Substitutions in a minibinder against a Mesorhizobium Omp19 domain protein

The target is the alkaline proteinase inhibitor/outer membrane lipoprotein Omp19 domain-containing protein from an unclassified Mesorhizobium.

Target sequence: MCMAVAALAGGVQLFHGGSGESIASETTSSDSFRLTANGDEAACAVRRGAEVSHGVSLLSVATNCRKLLPGIERAKFWREQADGTVAFSENGIDPIVTFSVADGDGYESYAPVAPLLALSNDN

Starting binder: SSELKRRKNEILEEYARSMSSAASLEEFVREFLEKEGIGDEEEIREKAEEFIEFAREAREREERGEPLSKRDKIELLRKFRKILRAYMKLLAQ

A model of the two together, with the target as the first chain:
Amino acid sequence: MCMAVAALAGGVQLFHGGSGESIASETTSSDSFRLTANGDEAACAVRRGAEVSHGVSLLSVATNCRKLLPGIERAKFWREQADGTVAFSENGIDPIVTFSVADGDGYESYAPVAPLLALSNDN
Amino acid sequence: SSELKRRKNEILEEYARSMSSAASLEEFVREFLEKEGIGDEEEIREKAEEFIEFAREAREREERGEPLSKRDKIELLRKFRKILRAYMKLLAQ
Repeated sequence: MCMAVAALAGGVQLFHGGSGESIASETTSSDSFRLTANGDEAACAVRRGAEVSHGVSLLSVATNCRKLLPGIERAKFWREQADGTVAFSENGIDPIVTFSVADGDGYESYAPVAPLLALSNDN
Repeated sequence: SSELKRRKNEILEEYARSMSSAASLEEFVREFLEKEGIGDEEEIREKAEEFIEFAREAREREERGEPLSKRDKIELLRKFRKILRAYMKLLAQ
């Protein structure tokens, strides 16, 4: 009888000894960005959300972003393309605006060419 | 400064209408620099040389039957925006 109890005590120690270092294995899939136009000081918020399929994430564009580019506020999807560019799309297929990687860690619009939109990480 | 922003957008829209070929883009940039009288400004000259060299290489590919690629268009636009940024800085003085 006593030996079986000792085995359970060993298991309890394993249970209590499981305080691991940061189990922050969850990658935050949500990113915060600022969108600006043509060096304007005014910015509007853009958030990239969860990935819903390979290279396609949910996207939240603040309503006031329409002041920078009318129609951009309809975008619901962030699509990463094979060449490293990013498309904003309402339906995940038809781009409203497309960005290329800028110098540094940000993006710049290239379609449409005007106005120049800059998307910078706000994390 | 709202006039400068409008001017910047107008120039970018004119650039966009020339994006059908590397040859038309090279011509646009040369004419833009001549019309604005800015080709001798040091920073602008340096950026213009970078643009024109890349455009010539792309033109050679076009002459071999390779149309201006998406990557080429993005790189040319990047280089032009450097010219335009230097020009806007000059105008703001």

All structures and outcomes here were computed by a structure prediction model, not measured, and real binding may differ.

Round 1. After N9E+I74H, predicted affinity for the target fell sharply. The binder's Asn9, on helix 1, had hydrogen-bonded to the target's Asn38 and rested against Pro115, while Ile74, on helix 4, lay against target Ser100 and Tyr110. The variant could not be placed reliably. Either the new charge or the more polar ring could have been responsible, and the starting design remained the current lead.

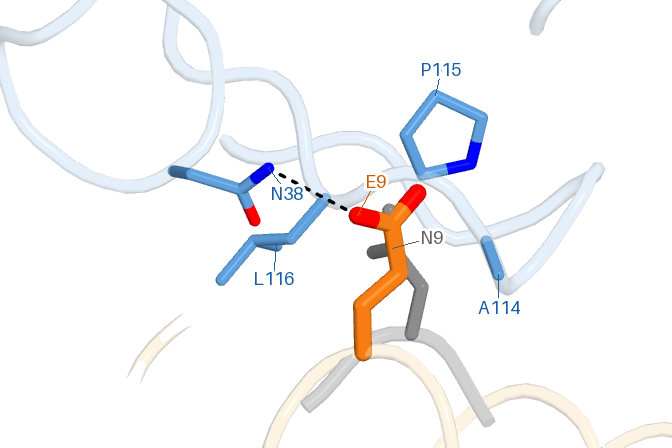
N9E near target Asn38, Ala114 and Pro115, with the old side chain gray, the new one orange and target residues blue. Throughout, dashed lines are the polar contacts of just the one model drawn; the text goes by what most predictions agree on, which may be fewer bonds.

Round 2. As a result of I74V+R78Q, much of the predicted affinity was lost, and the model found no convincing binding mode. Valine offered less surface to target Ser100 and Tyr110, and glutamine may have been too short to keep Arg78's hydrogen bond to the backbone of target Val101. Neither explanation was tested separately.

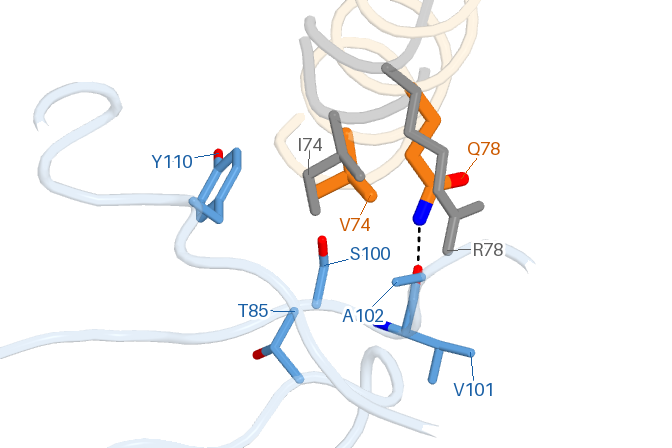
I74V and R78Q with target Ser100, Val101 and Tyr110.

Round 3. Putting R81N into the current lead improved its modelled grip. On helix 4, Arg81 had hydrogen-bonded to the backbone of target Ser109 and Val113 and touched Leu116. Asn81 kept only the Leu116 contact. Elsewhere, binder Leu12 reached Leu116 and Ile74 left Ser100. Since the gain came despite lost hydrogen bonds, the shorter side chain may have let the helices settle more comfortably. R81N was carried forward.

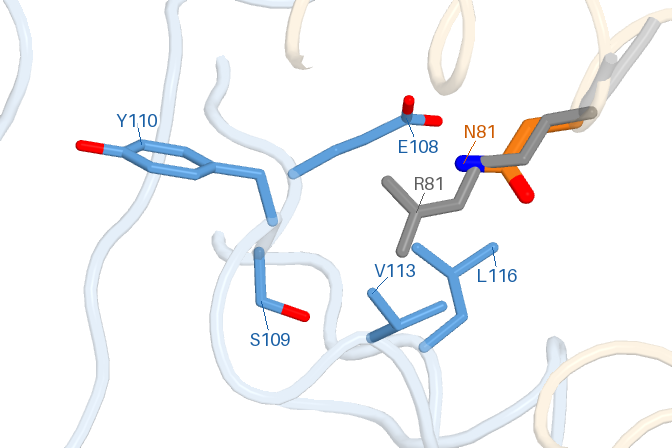
R81N with target Ser109, Val113 and Leu116.

Round 4. L12V is worth a look because it severely impaired predicted binding. Leu12, on helix 1, had sat against the target's hydrophobic Val113 and Leu116, and with valine there was no dependable docked structure. Valine branches right beside the backbone, which may have suited both the helix and this close contact poorly.

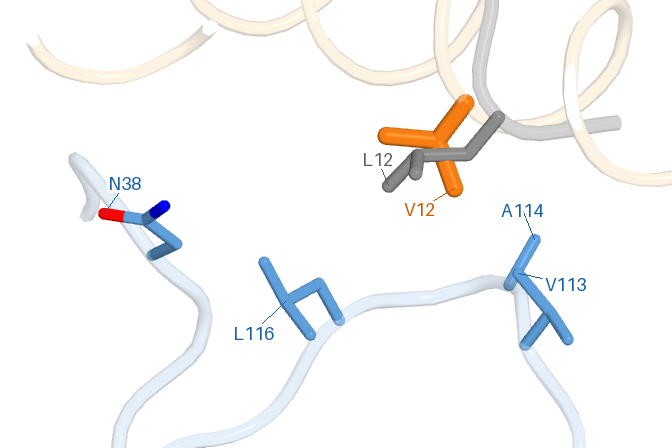
L12V with target Val113, Ala114 and Leu116.

Round 5. In the K8Q+S18A variant, predicted recognition of the target was much better. Gln8 lay against target Asn38 as Lys8 had, while position 18, also on helix 1, had no consistent target contact in either form. Binder Arg78 gained a salt bridge to target Asp103, and Leu12 lost touch with Leu116. A neutral amide may suit Asn38, and alanine generally stabilizes helices, but the credit could not be divided. Both substitutions joined the current lead.

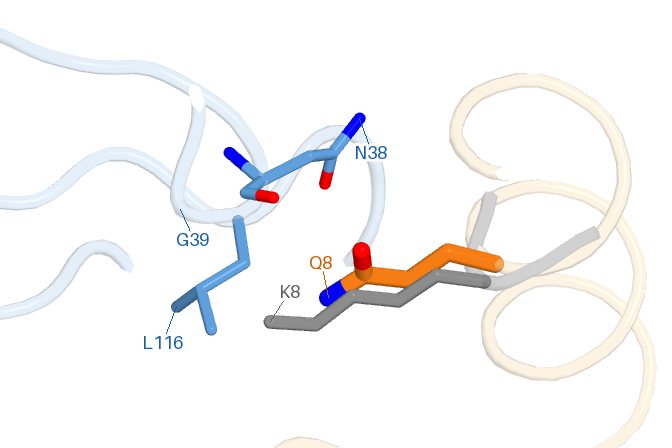
K8Q with target Asn38, Gly39 and Leu116.

Round 6. Carrying E3A, the binder formed a predicted interaction that roughly matched the current lead's. Neither glutamate nor alanine at this early position in helix 1 engaged the target consistently, which probably explains the indifference. Glu3 stayed.

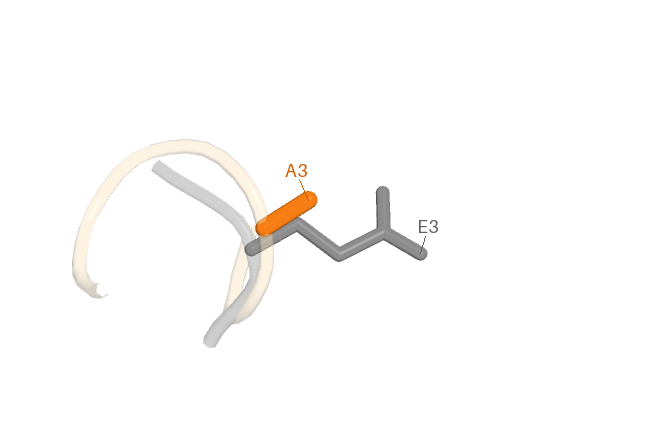
E3A, with no target residue near enough to be drawn.

Round 7. Following A16L+N81F, computed affinity dropped steeply, and the complex could not be modelled with confidence. The binder's Ala16 had sat against target Val113, and its Asn81 against Leu116. Both partners are hydrophobic, but both replacements were considerably larger, so crowding at either site was a plausible cause.

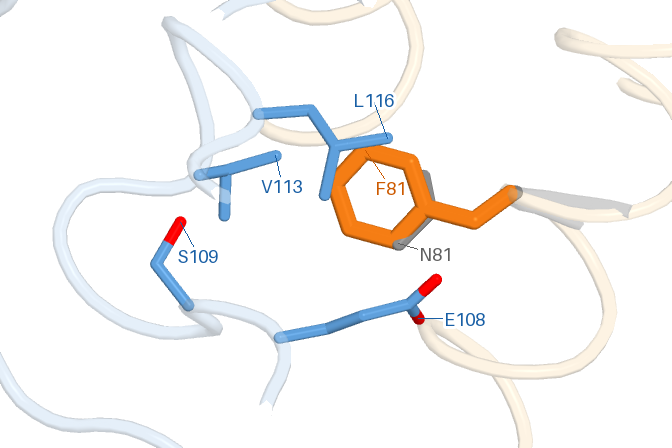
N81F, laid onto the earlier design's pose, with target Glu108, Ser109, Val113 and Leu116.

Round 8. L12V, now made in the lead containing K8Q+S18A, again cost a great deal of predicted affinity. This time Val12 touched target Val113 and Ala114 just as leucine had, and binder Lys5 gained a salt bridge to Asp40. The contacts did not explain the loss, though its recurrence supported a problem with valine's shape.

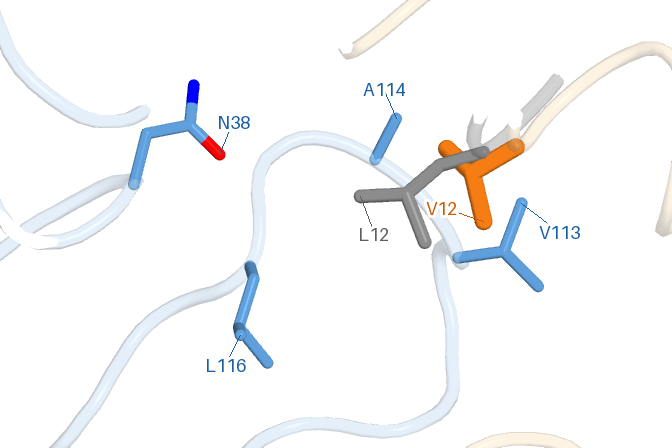
L12V with target Asn38, Val113 and Ala114.

Round 9. Adding N9D+L12F to the current lead greatly loosened its predicted hold, leaving no trustworthy placement. Aspartate resembles Asn9 in size but adds a charge and cannot donate a hydrogen bond to target Asn38. Phenylalanine brought a rigid ring to the spot where Leu12 met target Val113 and Ala114. Either could have disturbed helix 1's fit.

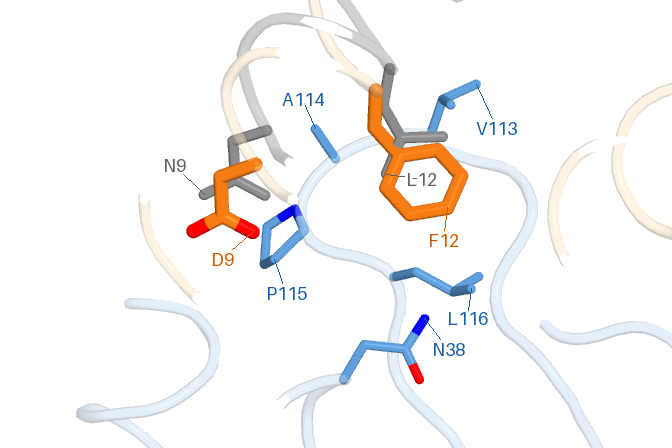
N9D and L12F with target Asn38, Val113, Ala114 and Pro115.

Round 10. R85E deserves a look because it hardly moved predicted binding. Arg85, on helix 4, had formed a salt bridge with target Glu108, whereas Glu85 made no lasting contact. Binder Lys5 meanwhile paired with target Asp40. Either that compensated or the Glu108 bridge contributed little. The substitution was not kept.

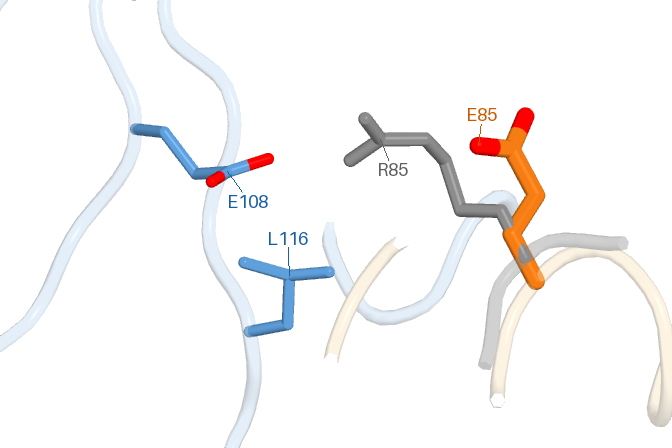
R85E with target Glu108 and Leu116.

Round 11. With L12Y, modelled recognition was far poorer. Tyr12 kept leucine's contacts with target Val113 and Ala114 and also reached Leu116, while binder Asn81 gained a hydrogen bond to Glu108. The extra contacts did not account for the result. Perhaps the bulky ring and its hydroxyl fitted awkwardly against this nonpolar loop.

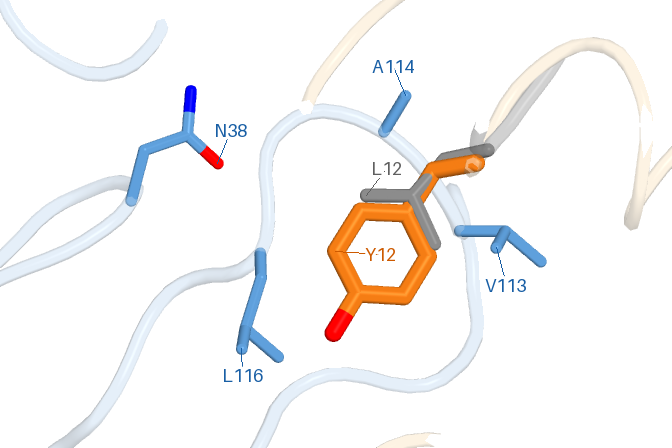
L12Y with target Val113, Ala114 and Leu116.

Round 12. The binder bearing L12A was predicted to interact about as strongly as the current lead. Ala12 only grazed target Val113 and Ala114, and binder Lys5 came to rest against Asp40. Filling this site therefore seemed less important than avoiding an ill-fitting shape. Like leucine, and unlike valine, alanine is also very comfortable in a helix. Leu12 was retained.

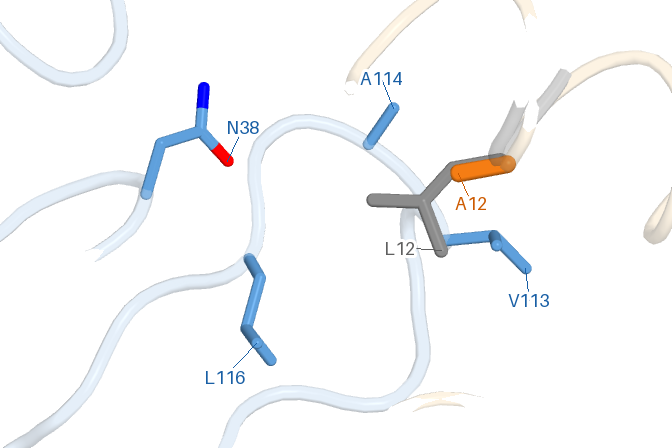
L12A with target Val113, Ala114 and Leu116.

Round 13. After E13D+R85K, predicted affinity improved. Asp13, on helix 1, just brushed target Ala114 as Glu13 had, and Lys85 preserved the salt bridge to target Glu108. With the contacts essentially unchanged, the reason was unclear, and neither substitution could be credited alone. The pair was carried forward.

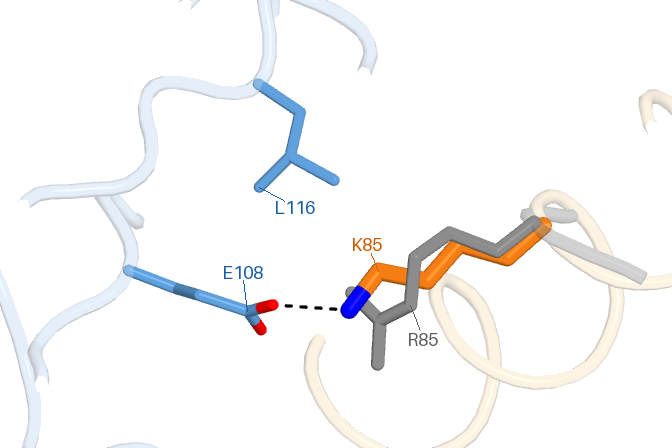
R85K with target Glu108 and Leu116.

Round 14. As a result of N9M+L12W, the binder lost much of its expected affinity and had no well-defined position on the target. Methionine lacked the amide that Asn9 used to bond with target Asn38. Tryptophan was even larger than the tyrosine tried against Val113 and Ala114, so both changes were suspect.

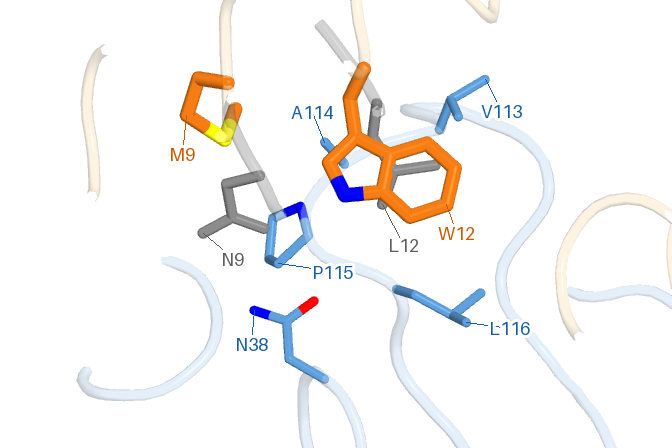
N9M and L12W with target Asn38, Val113, Ala114 and Pro115.

Round 15. Grafting K5E+L77H onto the current lead weakened its predicted grip. Glu5 still touched target Asn38 but put a negative charge near Asp40. His77, on helix 4, kept leucine's contacts with target Tyr110 and Val113. However, binder Lys70 lost its hydrogen bond and packing with Tyr110, and new contacts from binder Leu12 to Leu116, Met19 to Tyr110 and Lys70 to Asp83 did not make up the difference. Charge repulsion, a polar ring at a hydrophobic site, or both may have been the cause.

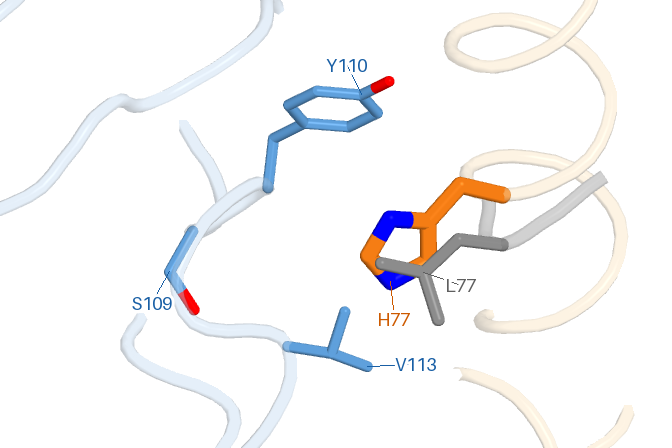
L77H with target Ser109, Tyr110 and Val113.

Round 16. L12I+A16Q is of interest because it badly impaired predicted binding, with no credible complex emerging. Both binder positions had faced target Val113. Isoleucine shares valine's branching next to the backbone, and glutamine put a long polar group where a methyl had sufficed. Their separate effects were unknown.

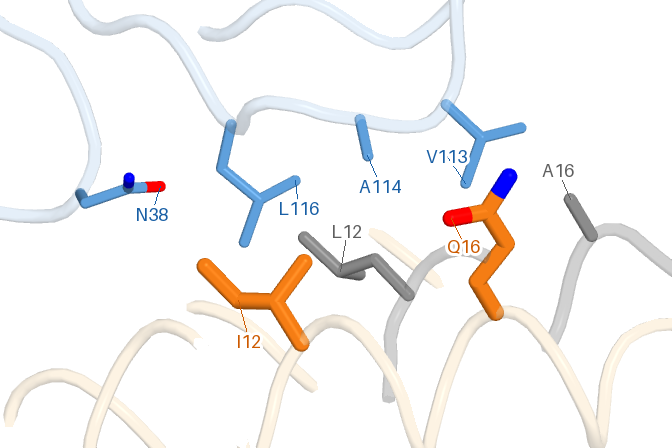
L12I and A16Q with target Val113, Ala114 and Leu116.

Round 17. In the L77F variant, computed recognition was much worse. Phe77 touched target Tyr110 and Val113 just as Leu77 had, so the contacts gave no explanation. Taken with the histidine variant, the result suggested that a flat, rigid ring fits this site less well than leucine does.

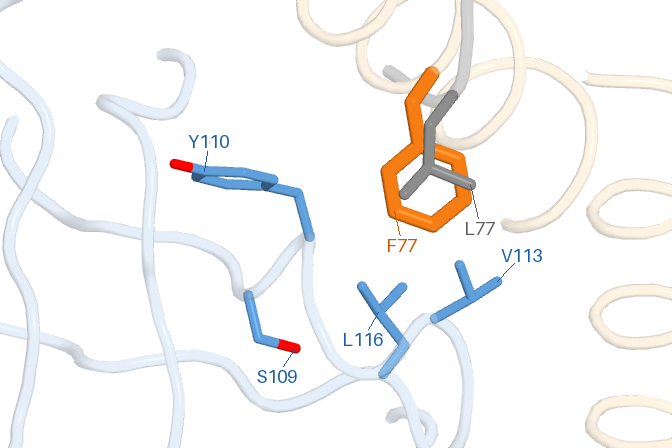
L77F with target Tyr110, Val113 and Leu116.

Round 18. Carrying L12A+N81H, the binder formed a predicted interaction far weaker than the current lead's. Ala12 again made only glancing contact with target Val113 and Ala114, and His81 stayed against Leu116. Because L12A alone had been tolerated, suspicion fell on histidine, although that earlier test used a different lead and the two changes may have interacted.

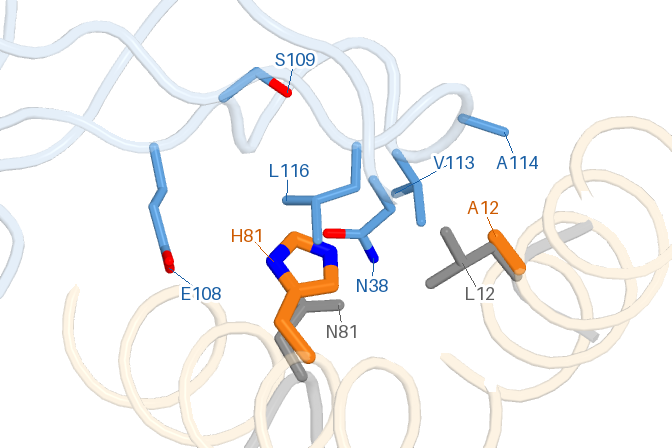
L12A and N81H with target Val113, Ala114 and Leu116.

Round 19. After N9Q, predicted affinity was greatly reduced. Asn9 had hydrogen-bonded to target Asn38 and nestled against Ala114 and Pro115. Gln9 lost the bond and only skimmed those residues. The amide was the same but sat one methylene farther out, so this site appeared to depend on precise reach.

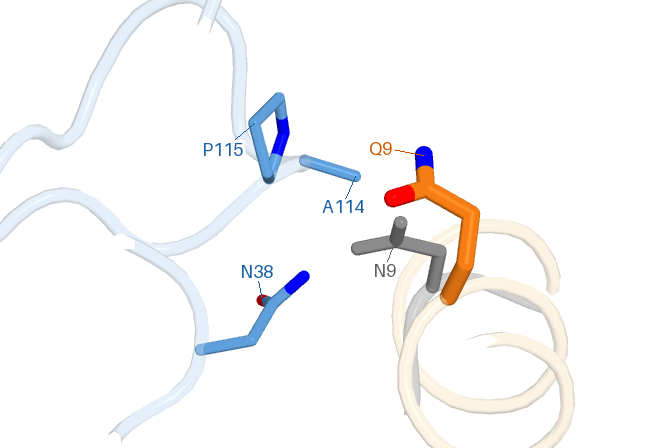
N9Q with target Asn38, Ala114 and Pro115.

The best design overall was the lead from round 13, carrying K8Q+E13D+S18A+R81N+R85K. Its interface was confidently modelled, and it was predicted to bind far better than the starting design.

Final binder: SSELKRRQNEILDEYARAMSSAASLEEFVREFLEKEGIGDEEEIREKAEEFIEFAREAREREERGEPLSKRDKIELLRKFNKILKAYMKLLAQ

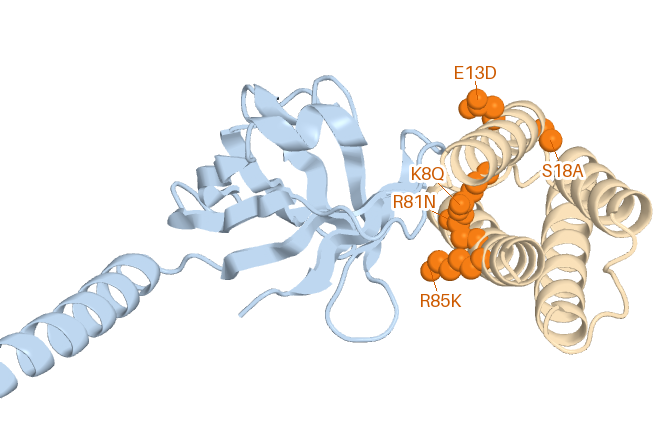
The final complex, with the target pale blue, the binder pale orange and side chains that differ from the start shown as orange spheres.

Against this target, the predictions favor a close fit from binder helices 1 and 4 with little added bulk. On helix 1, they favor asparagine at 9, bonding to target Asn38 beside Ala114 and Pro115. Position 12 suits leucine against Val113 and Ala114, with alanine tolerated. Ala16 against Val113 and Lys5 and Gln8 beside Asn38 are also favored, though these were only varied in pairs.

On helix 4, the predictions favor leucine at 77 against target Tyr110 and Val113, and a compact asparagine at 81 against Leu116. Ile74 and Lys70 also meet Tyr110, with Lys70 bridging to Asp83, but neither was tested alone. Lys85 pairs with Glu108, although a bridge there appeared dispensable.

The clearest things to avoid are glutamine at 9, valine or tyrosine at 12, and phenylalanine at 77. Paired substitutions also argue, less firmly, against other replacements at 9, isoleucine or other aromatics at 12, larger residues at 16, rings at 81 and a negative charge near target Asp40.